Researcher: The target is the UPF0113 domain-containing protein from Candidatus Woesearchaeota archaeon, and its site poses a mixed chemical problem. Greasy residues (Leu34, Met38, Ile40, Ile41, Ile50, Leu54) lie among positive ones (Lys26, Arg33, Lys36, Lys44), and beside them a strand offers its backbone for pairing. A binder has to cover the grease without burying charges that lack partners. The binder here is a 77-residue minibinder. Both chains are given below.
Target: MIENFIRQFTKKKIVDQKDLLVLHEKCFFVNERLKKTMEIIAKKTSQEPIYAGLYLGKQKGYTFFPSVSLLEIIKPFVHDVIVVNDEVAFLFICGRDIFSQGILKKRGTCAENTLVFVEDKENNLLGFGKRVHPITSKKEVVTNIFDVGDFLRREKD
Starting binder: MISLEDFVSVLEELRREGVPGFGQVVPLPGGLIKVHVAPDEDFDENDVAVYKRSESKREVSVAEIERAIRRAARAAQ

The predicted pose of the binder on its target:
Amino acid sequence: MIENFIRQFTKKKIVDQKDLLVLHEKCFFVNERLKKTMEIIAKKTSQEPIYAGLYLGKQKGYTFFPSVSLLEIIKPFVHDVIVVNDEVAFLFICGRDIFSQGILKKRGTCAENTLVFVEDKENNLLGFGKRVHPITSKKEVVTNIFDVGDFLRREKD
Amino acid sequence: MISLEDFVSVLEELRREGVPGFGQVVPLPGGLIKVHVAPDEDFDENDVAVYKRSESKREVSVAEIERAIRRAARAAQ
Repeated sequence: MIENFIRQFTKKKIVDQKDLLVLHEKCFFVNERLKKTMEIIAKKTSQEPIYAGLYLGKQKGYTFFPSVSLLEIIKPFVHDVIVVNDEVAFLFICGRDIFSQGILKKRGTCAENTLVFVEDKENNLLGFGKRVHPITSKKEVVTNIFDVGDFLRREKD
Repeated sequence: MISLEDFVSVLEELRREGVPGFGQVVPLPGGLIKVHVAPDEDFDENDVAVYKRSESKREVSVAEIERAIRRAARAAQ
């Protein structure tokens, strides 16, 4: 679920359960004004919306697929970050893994087998991935799990 | 499905109950209706819900809905 997804990056409580709405495996953040309006519509029409508030992502089986909006919301609270140069940033948003070349710096522990955010040199969000091999290795250091380029490509489906 | 008459009834009830920030009901492409609950001077894209207006069997993706919301917002400016 969304809480378990967020906890992979931060222990900060970001979203209150009372503000969440799940519609056919899609998760939304919904404020009180919108909740009251949706309640009235449901009472009069027995209809639920197909979209409401801010889209946070979709649960598919045991895997939660976040929206870019959710990642931007949690970004200020993420401790483990890999910062990359422009060439690697471009390759990452095209779906490629990250190798030691082009890593400018890291913030936090970024332990092997954990998730890290990936940012460009201006600290813009590029996505996230999993730390795999040591930074000294010739193999991939971070596998690409989610990138903002892929998110846009999937929306065409 | 929500008919136009259902929406008129909902609008009347929302106004009768004094729900703050109720702004507009906007038709969207693909047989959808957007309900916006923020005051006009508070432009918050996150104060919307989208319903099916007609009995369409076509599924509408989140991306398609979000594009429709943005197009409607640009046309209103």
How does the starting design meet the site, and how far can the answers be trusted?

Modeller: Everything here, structures and outcomes alike, is computed; no binding has been measured. In the starting model, the binder's helix 1 covers target Ile40, Ile41 and Lys44. Its strand 3 pairs with the target strand around Ile50, Tyr51 and Gly53, and its helix 2 leans on target Tyr51. This design is the first baseline.

Researcher: Trial 1 makes Val50→Phe/Arg67→His. Binder Val50, in strand 3, shares backbone hydrogen bonds with target Ile50 and Tyr51, and its side chain rests on both. Binder Arg67, in helix 2, only grazes target Glu155. What happens?

Modeller: The pair is predicted to be deleterious, so the baseline stays. Phe50 keeps the backbone hydrogen bonds and the contact with target Tyr51 but loses the one with Ile50, while His67 has no lasting contact. Phenylalanine may simply be too big for valine's place, though the trial cannot separate the two substitutions.

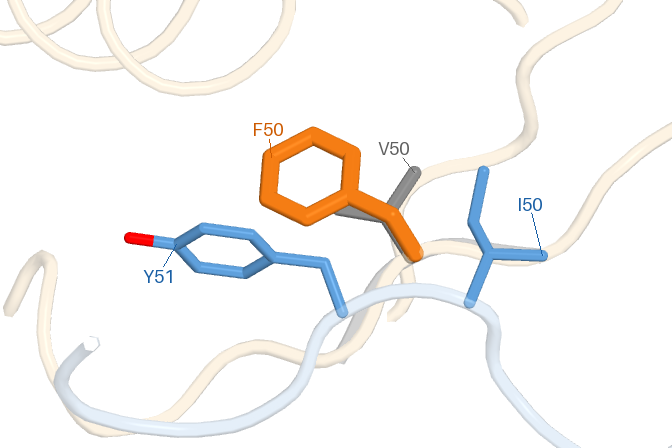
Val50→Phe in the binder, with the old side chain in gray, the new one in orange and target residues Ile50 and Tyr51 in blue. Dashes in these pictures mark polar contacts in a single prediction; the text follows the consensus of the predictions, so the two can differ.

Researcher: Trial 2 is a single substitution, Lys34→Leu, in strand 2 of the binder. Lys34 has no lasting contact with the target. Does trading a charge for grease matter there?

Modeller: By the model, the new version is much more likely to bind, and Leu34 is carried into the baseline. The contacts don't explain this. Leu34 touches the target no more than Lys34 does, and the only listed change is a lost contact between binder Ala49 and target Ala52.

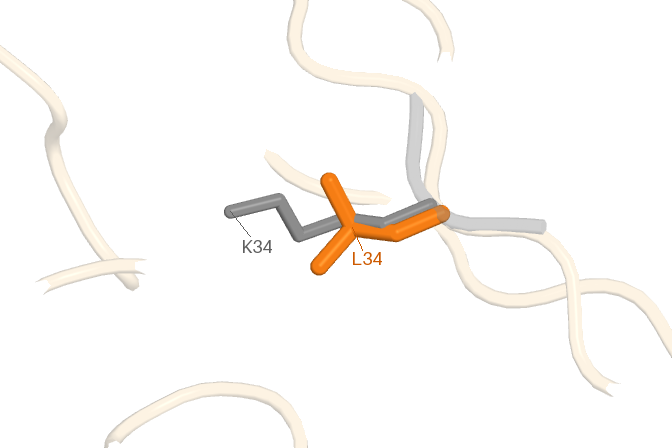
Lys34→Leu in the binder, with no target residue close enough to be drawn.

Researcher: Trial 3 combines Tyr51→Phe/Ala63→Glu. Binder Tyr51, in strand 3, lies against target Ile41, Gln47, Glu48 and Pro49. Binder Ala63, in helix 2, sits against target Glu155. One substitution removes a hydroxyl, and the other adds a negative charge.

Modeller: Together they are predicted to be neutral, and the baseline is unchanged. Phe51 keeps all four contacts. Glu63 forms a salt bridge with target Arg154, yet no net gain appears, perhaps because target Glu155, also negative, is close by.

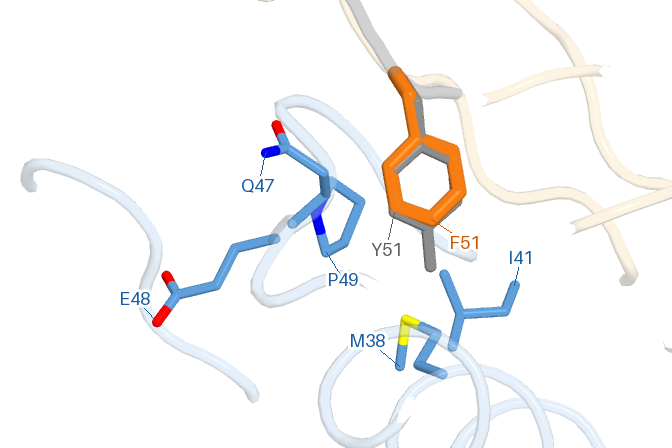
Tyr51→Phe in the binder, with target residues Met38, Ile41, Gln47, Glu48 and Pro49.

Researcher: Trial 4 is Asp47→Gly/Glu66→Gln. Binder Asp47, in a loop, hydrogen-bonds to target Asn31 and forms a salt bridge with target Arg33. Binder Glu66, in helix 2, hydrogen-bonds to target Tyr51 and lies against it. How much do those two acids contribute?

Modeller: Little that the model can detect: the outcome is neutral, and both acids stay in the baseline. Gly47 merely brushes target Leu34, so the salt bridge is gone. Gln66 keeps both the hydrogen bond and the packing, as a polar side chain of similar size plausibly can.

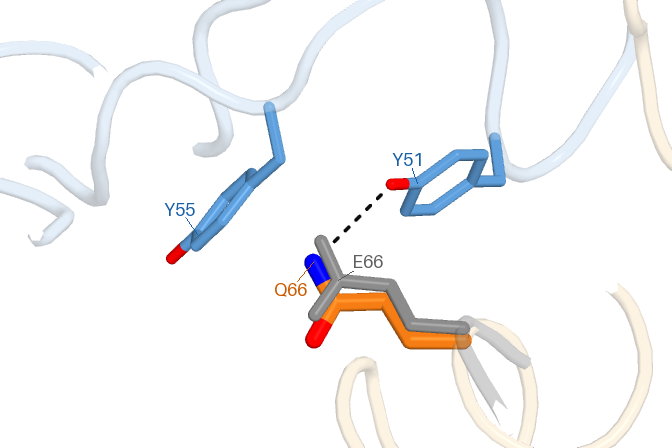
Glu66→Gln in the binder, with target residues Tyr51 and Tyr55.

Researcher: Trial 5 makes Pro20→Ile/Arg53→Leu, both in binder loops. Neither Pro20 nor Arg53 has a lasting contact with the target.

Modeller: The modelled interface improves, clearly though less dramatically than with Leu34, and both substitutions join the baseline. Ile20 now lies against target Arg33, and Leu53 just reaches target Gln47. Contacts along helix 1 shift too, with some gained and others lost. Ile20's added greasy surface may help, but nothing here isolates it from Leu53.

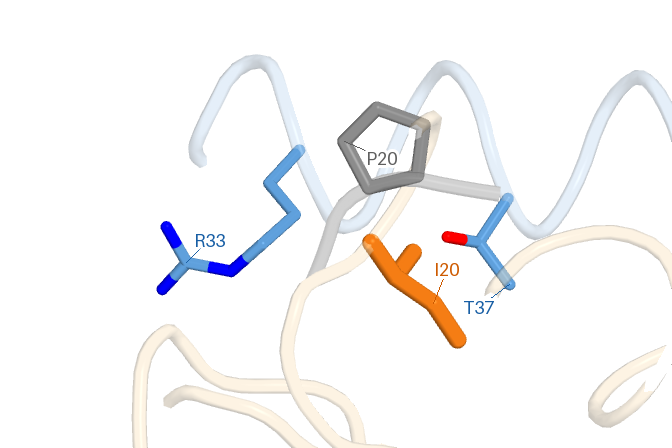
Pro20→Ile in the binder, with target residues Arg33 and Thr37.

Researcher: Trial 6 turns to the loop before strand 3, with Glu45→Pro/Asn46→Asp. Binder Glu45 skims target Gly53. Binder Asn46 lightly touches target Asn31, Leu34, Gly53 and Leu54.

Modeller: Neutral, by the model, so the baseline holds. Pro45 still skims Gly53, and Asp46 keeps all its light contacts except the one with Asn31. With so little contact at either position, a change of side chain probably has little to act on.

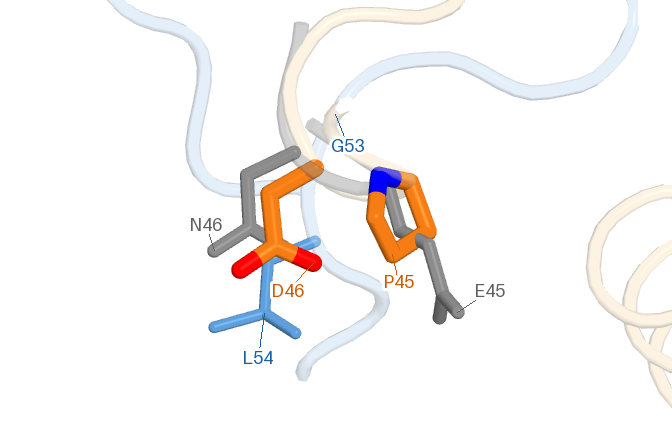
Asn46→Asp and Glu45→Pro in the binder, with target residues Gly53 and Leu54.

Researcher: Trial 7 tests Asn46→Asp alone, from the same light contacts. Does the acid do anything by itself?

Modeller: No difference is predicted, and Asn46 remains. Asp46 settles more firmly against target Leu54, but a greasy leucine offers a negative charge no partner, which may be why nothing is gained.

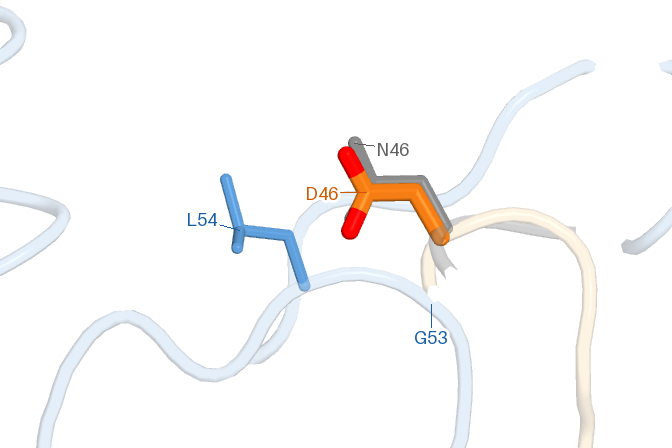
Asn46→Asp in the binder, with target residues Gly53 and Leu54.

Researcher: Trial 8 is Ala38→Ser, at the end of strand 2 in the binder. Ala38 only grazes target Arg33. Can a small hydroxyl find a use there?

Modeller: The substitution is predicted to be neutral, leaving the baseline as it was. Ser38 grazes Arg33 just as alanine does, and no hydrogen bond appears. The two side chains are close in size, so a small effect is unsurprising.

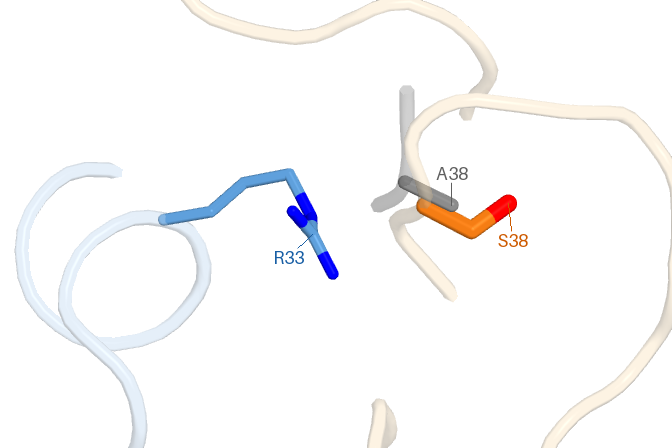
Ala38→Ser in the binder, with target residue Arg33.

Researcher: Trial 9 goes back to two residues already tested, with Tyr51→Gln/Glu66→Gly. Binder Tyr51 covers target Ile41, Gln47, Glu48 and Pro49, while binder Glu66 hydrogen-bonds to target Tyr51 and rests on it.

Modeller: This pair is strongly deleterious in the predictions, and the baseline keeps both original residues. The model no longer places the binder on the target with any certainty, so no new contacts can be read. Losing the aromatic ring at 51 is a likely contributor, since Phe51 is tolerated in trial 3, but Gly66 may share the blame.

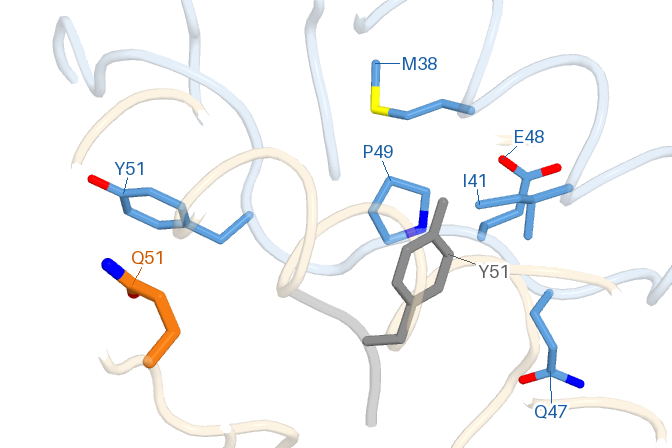
Tyr51→Gln in the binder, laid onto the earlier design's pose, with target residues Met38, Ile41, Gln47, Glu48, Pro49 and Tyr51.

Researcher: Trial 10 makes Ala63→Ser, in helix 2. Ala63 lightly touches target Arg154 and Glu155.

Modeller: Binding is neither more nor less likely, by the model, and Ala63 stays. Ser63 sits more squarely against Glu155 but forms no listed hydrogen bond. A small polar group at a lightly touched spot probably changes little.

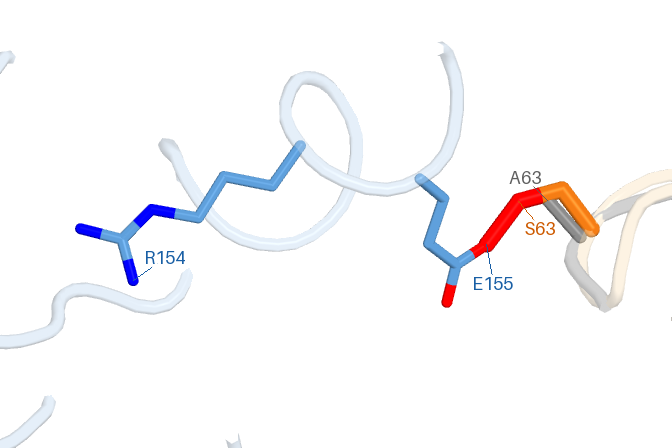
Ala63→Ser in the binder, with target residues Arg154 and Glu155.

Researcher: Trial 11 isolates Tyr51→Phe, with the contacts to Ile41, Gln47, Glu48 and Pro49 at stake. Is the hydroxyl needed?

Modeller: Apparently not: the substitution is predicted to be neutral, and the baseline retains Tyr51. Phe51 holds the same four target residues. The inference is that the ring's greasy bulk matters more here than its hydroxyl.

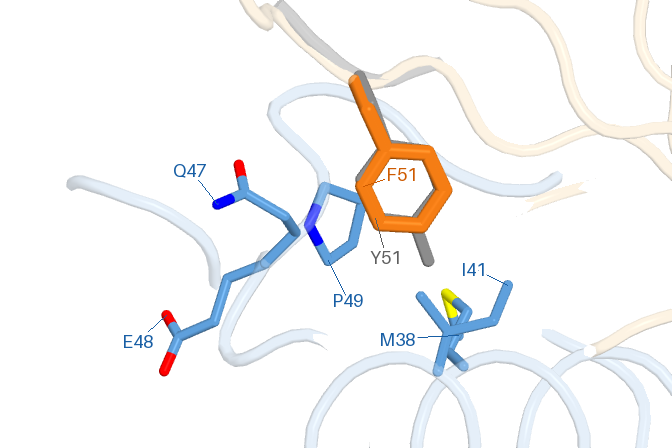
Tyr51→Phe in the binder, with target residues Met38, Ile41, Gln47, Glu48 and Pro49.

Researcher: Trial 12 combines Phe7→Leu/Ala49→Asn. Binder Phe7, in helix 1, lies against target Ile41 and Gln47. Binder Ala49, in strand 3, sits on target Met38 and Ala52.

Modeller: The modelled interface deteriorates badly, and the baseline is kept. The binder takes up a different pose, in which neither Leu7 nor Asn49 has a lasting contact with the target. Asparagine is larger and more polar than alanine, a poor match for Met38 and Ala52, but the loss of the Phe7 ring could matter as much.

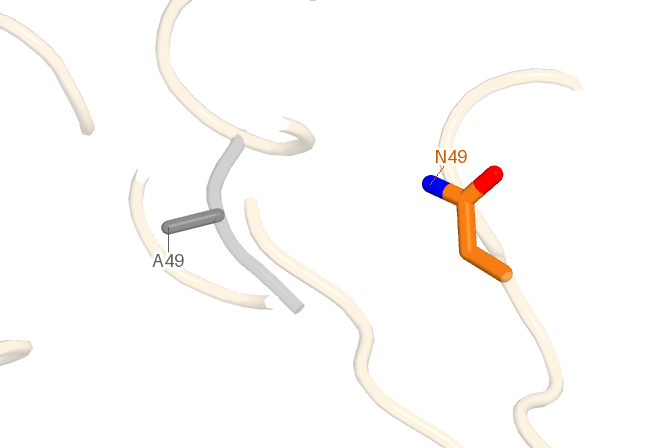
Ala49→Asn, with the old binder laid onto the new pose and no target residue close enough to be drawn.

Researcher: Trial 13 is Ser61→Ala/Glu66→Phe. The side chain of binder Ser61, in the loop before helix 2, hydrogen-bonds to the backbone of target Glu155. Binder Glu66 has its hydrogen bond and packing with target Tyr51.

Modeller: Even so, the pair comes out neutral, and the baseline does not move. Ala61 has no lasting contact, and Phe66 only brushes Tyr51. Several helix 1 contacts rearrange, with gains and losses on both sides. Water can compete for hydrogen bonds like these, which may be why losing them costs so little.

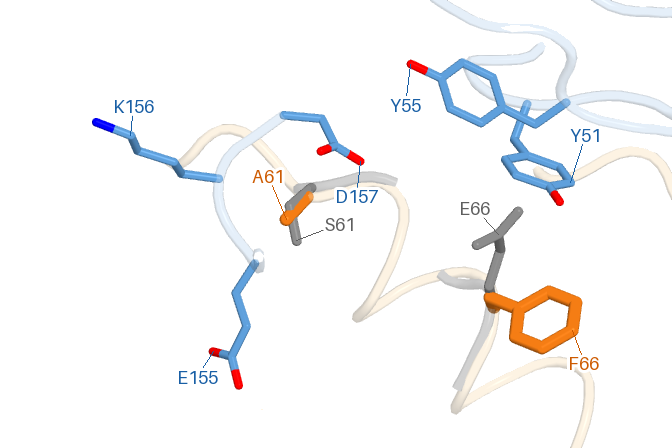
Glu66→Phe and Ser61→Ala in the binder, with target residues Tyr51, Tyr55, Glu155, Lys156 and Asp157.

Researcher: Trial 14 makes Leu14→Tyr/Val35→Lys. Binder Leu14, in helix 1, rests on target Thr37 and Ile40. Binder Val35, in strand 2, rests on target Ile41.

Modeller: The result is much less likely to bind, by the model, so Leu14 and Val35 stay. Tyr14 keeps Ile40 and trades Thr37 for Lys44, while Lys35 loses its hold on the target. Putting a positive charge where valine met greasy Ile41 is a plausible cause, but Tyr14 is not ruled out.

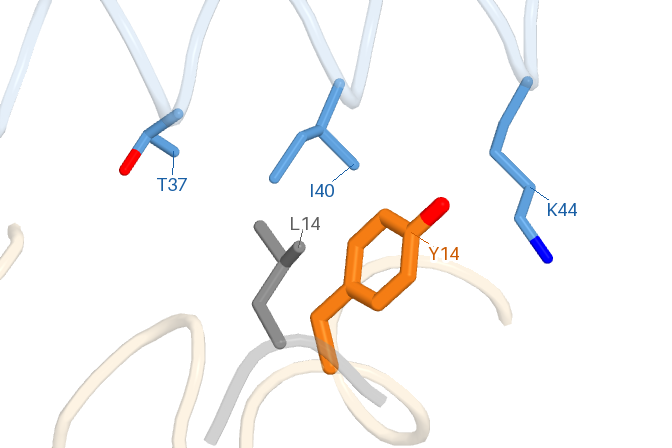
Leu14→Tyr in the binder, with target residues Thr37, Ile40 and Lys44.

Researcher: Trial 15 is Ile69→Phe, in helix 2. Ile69 leans on target Tyr51. Does an aromatic ring do better beside that tyrosine?

Modeller: The prediction is neutral, and Ile69 remains in the baseline. Phe69 has no lasting contact with the target, and helix 1 swaps a few contacts. The ring may be too bulky to settle where isoleucine does, yet losing that contact carries no predicted penalty.

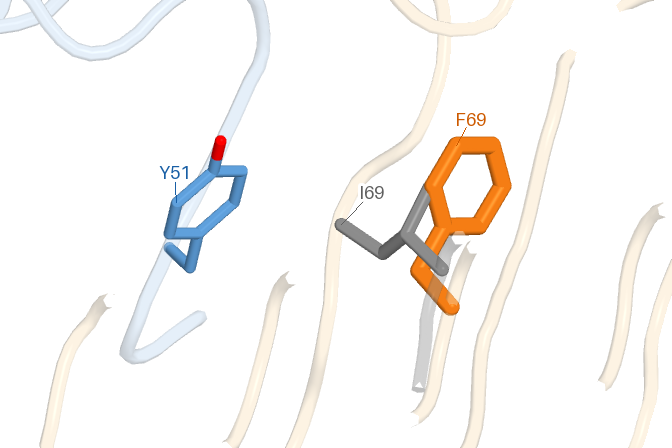
Ile69→Phe in the binder, with target residue Tyr51.

Researcher: Trial 16 makes Val19→Ile/Glu45→Lys, both in loops. Binder Val19 lies against target Lys36, and binder Glu45 skims target Gly53.

Modeller: No real change is predicted, and neither substitution is adopted. Ile19 still lies against Lys36, and Lys45 still skims Gly53. Isoleucine is only slightly larger than valine and just as greasy, which fits the small effect.

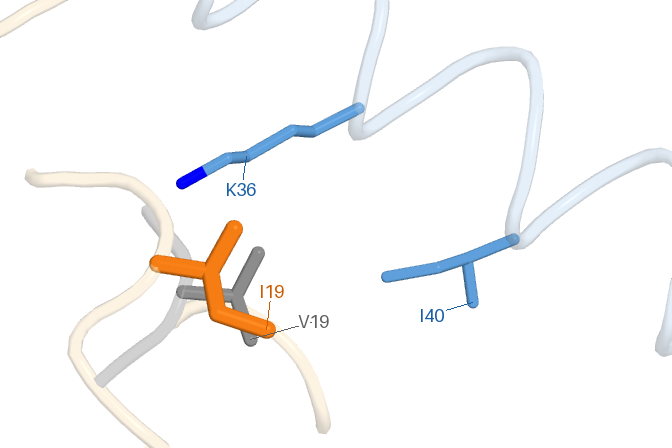
Val19→Ile in the binder, with target residues Lys36 and Ile40.

Researcher: Which design stands as the overall best?

Modeller: It is the baseline from trial 5, the starting design with Lys34→Leu and Pro20→Ile/Arg53→Leu. It is predicted to be far better than the start, and its modelled pose is confident.
Final binder: MISLEDFVSVLEELRREGVIGFGQVVPLPGGLILVHVAPDEDFDENDVAVYKLSESKREVSVAEIERAIRRAARAAQ

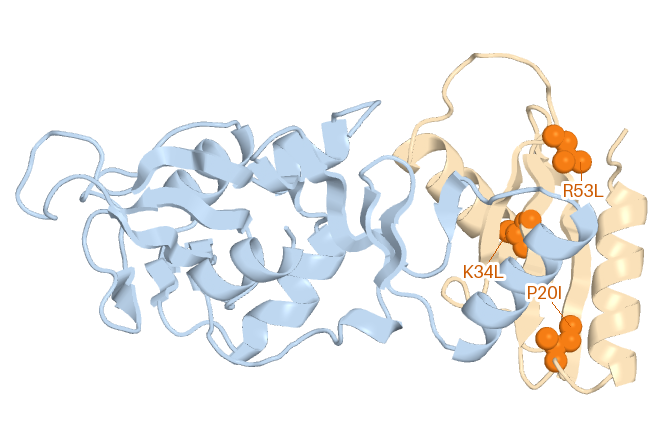
The whole final complex, with the target in pale blue, the binder in pale orange and the side chains that differ from the start as orange spheres.

Researcher: What does this target want from a binder, then?

Modeller: The predictions favor a greasy core with a fitted strand beside it. At binder position 51, keep an aromatic: Tyr and Phe do equally well over target Ile41 and Pro49, while Gln fails in company with Gly66. At 50, a valine-sized side chain looks safer than Phe, though His67 clouds that test. Small Ala49 suits Met38 and Ala52, and Phe7 suits Ile41; replacing both together is costly, so protect both. The same caution covers Leu14 and Val35, where greasy side chains meet Ile40 and Ile41 and a lysine at 35 is a risk.

Researcher: And away from that core?

Modeller: Leu34 is the clearest single gain, even without a contact to explain it. Ile20 and Leu53 are favored as a pair, with Ile20 resting on Arg33. Positions 19, 38, 45, 46, 61, 63 and 69 tolerate the changes tried, as does 66 with Gln or Phe, so they are poor places to expect large gains. Polar contacts deserve modest hopes: the salt bridge from Glu63 adds nothing visible, and losing the one from Asp47 costs nothing visible, each in a paired trial. What to avoid is polar or charged groups facing the greasy patch, and extra bulk where the strands pair.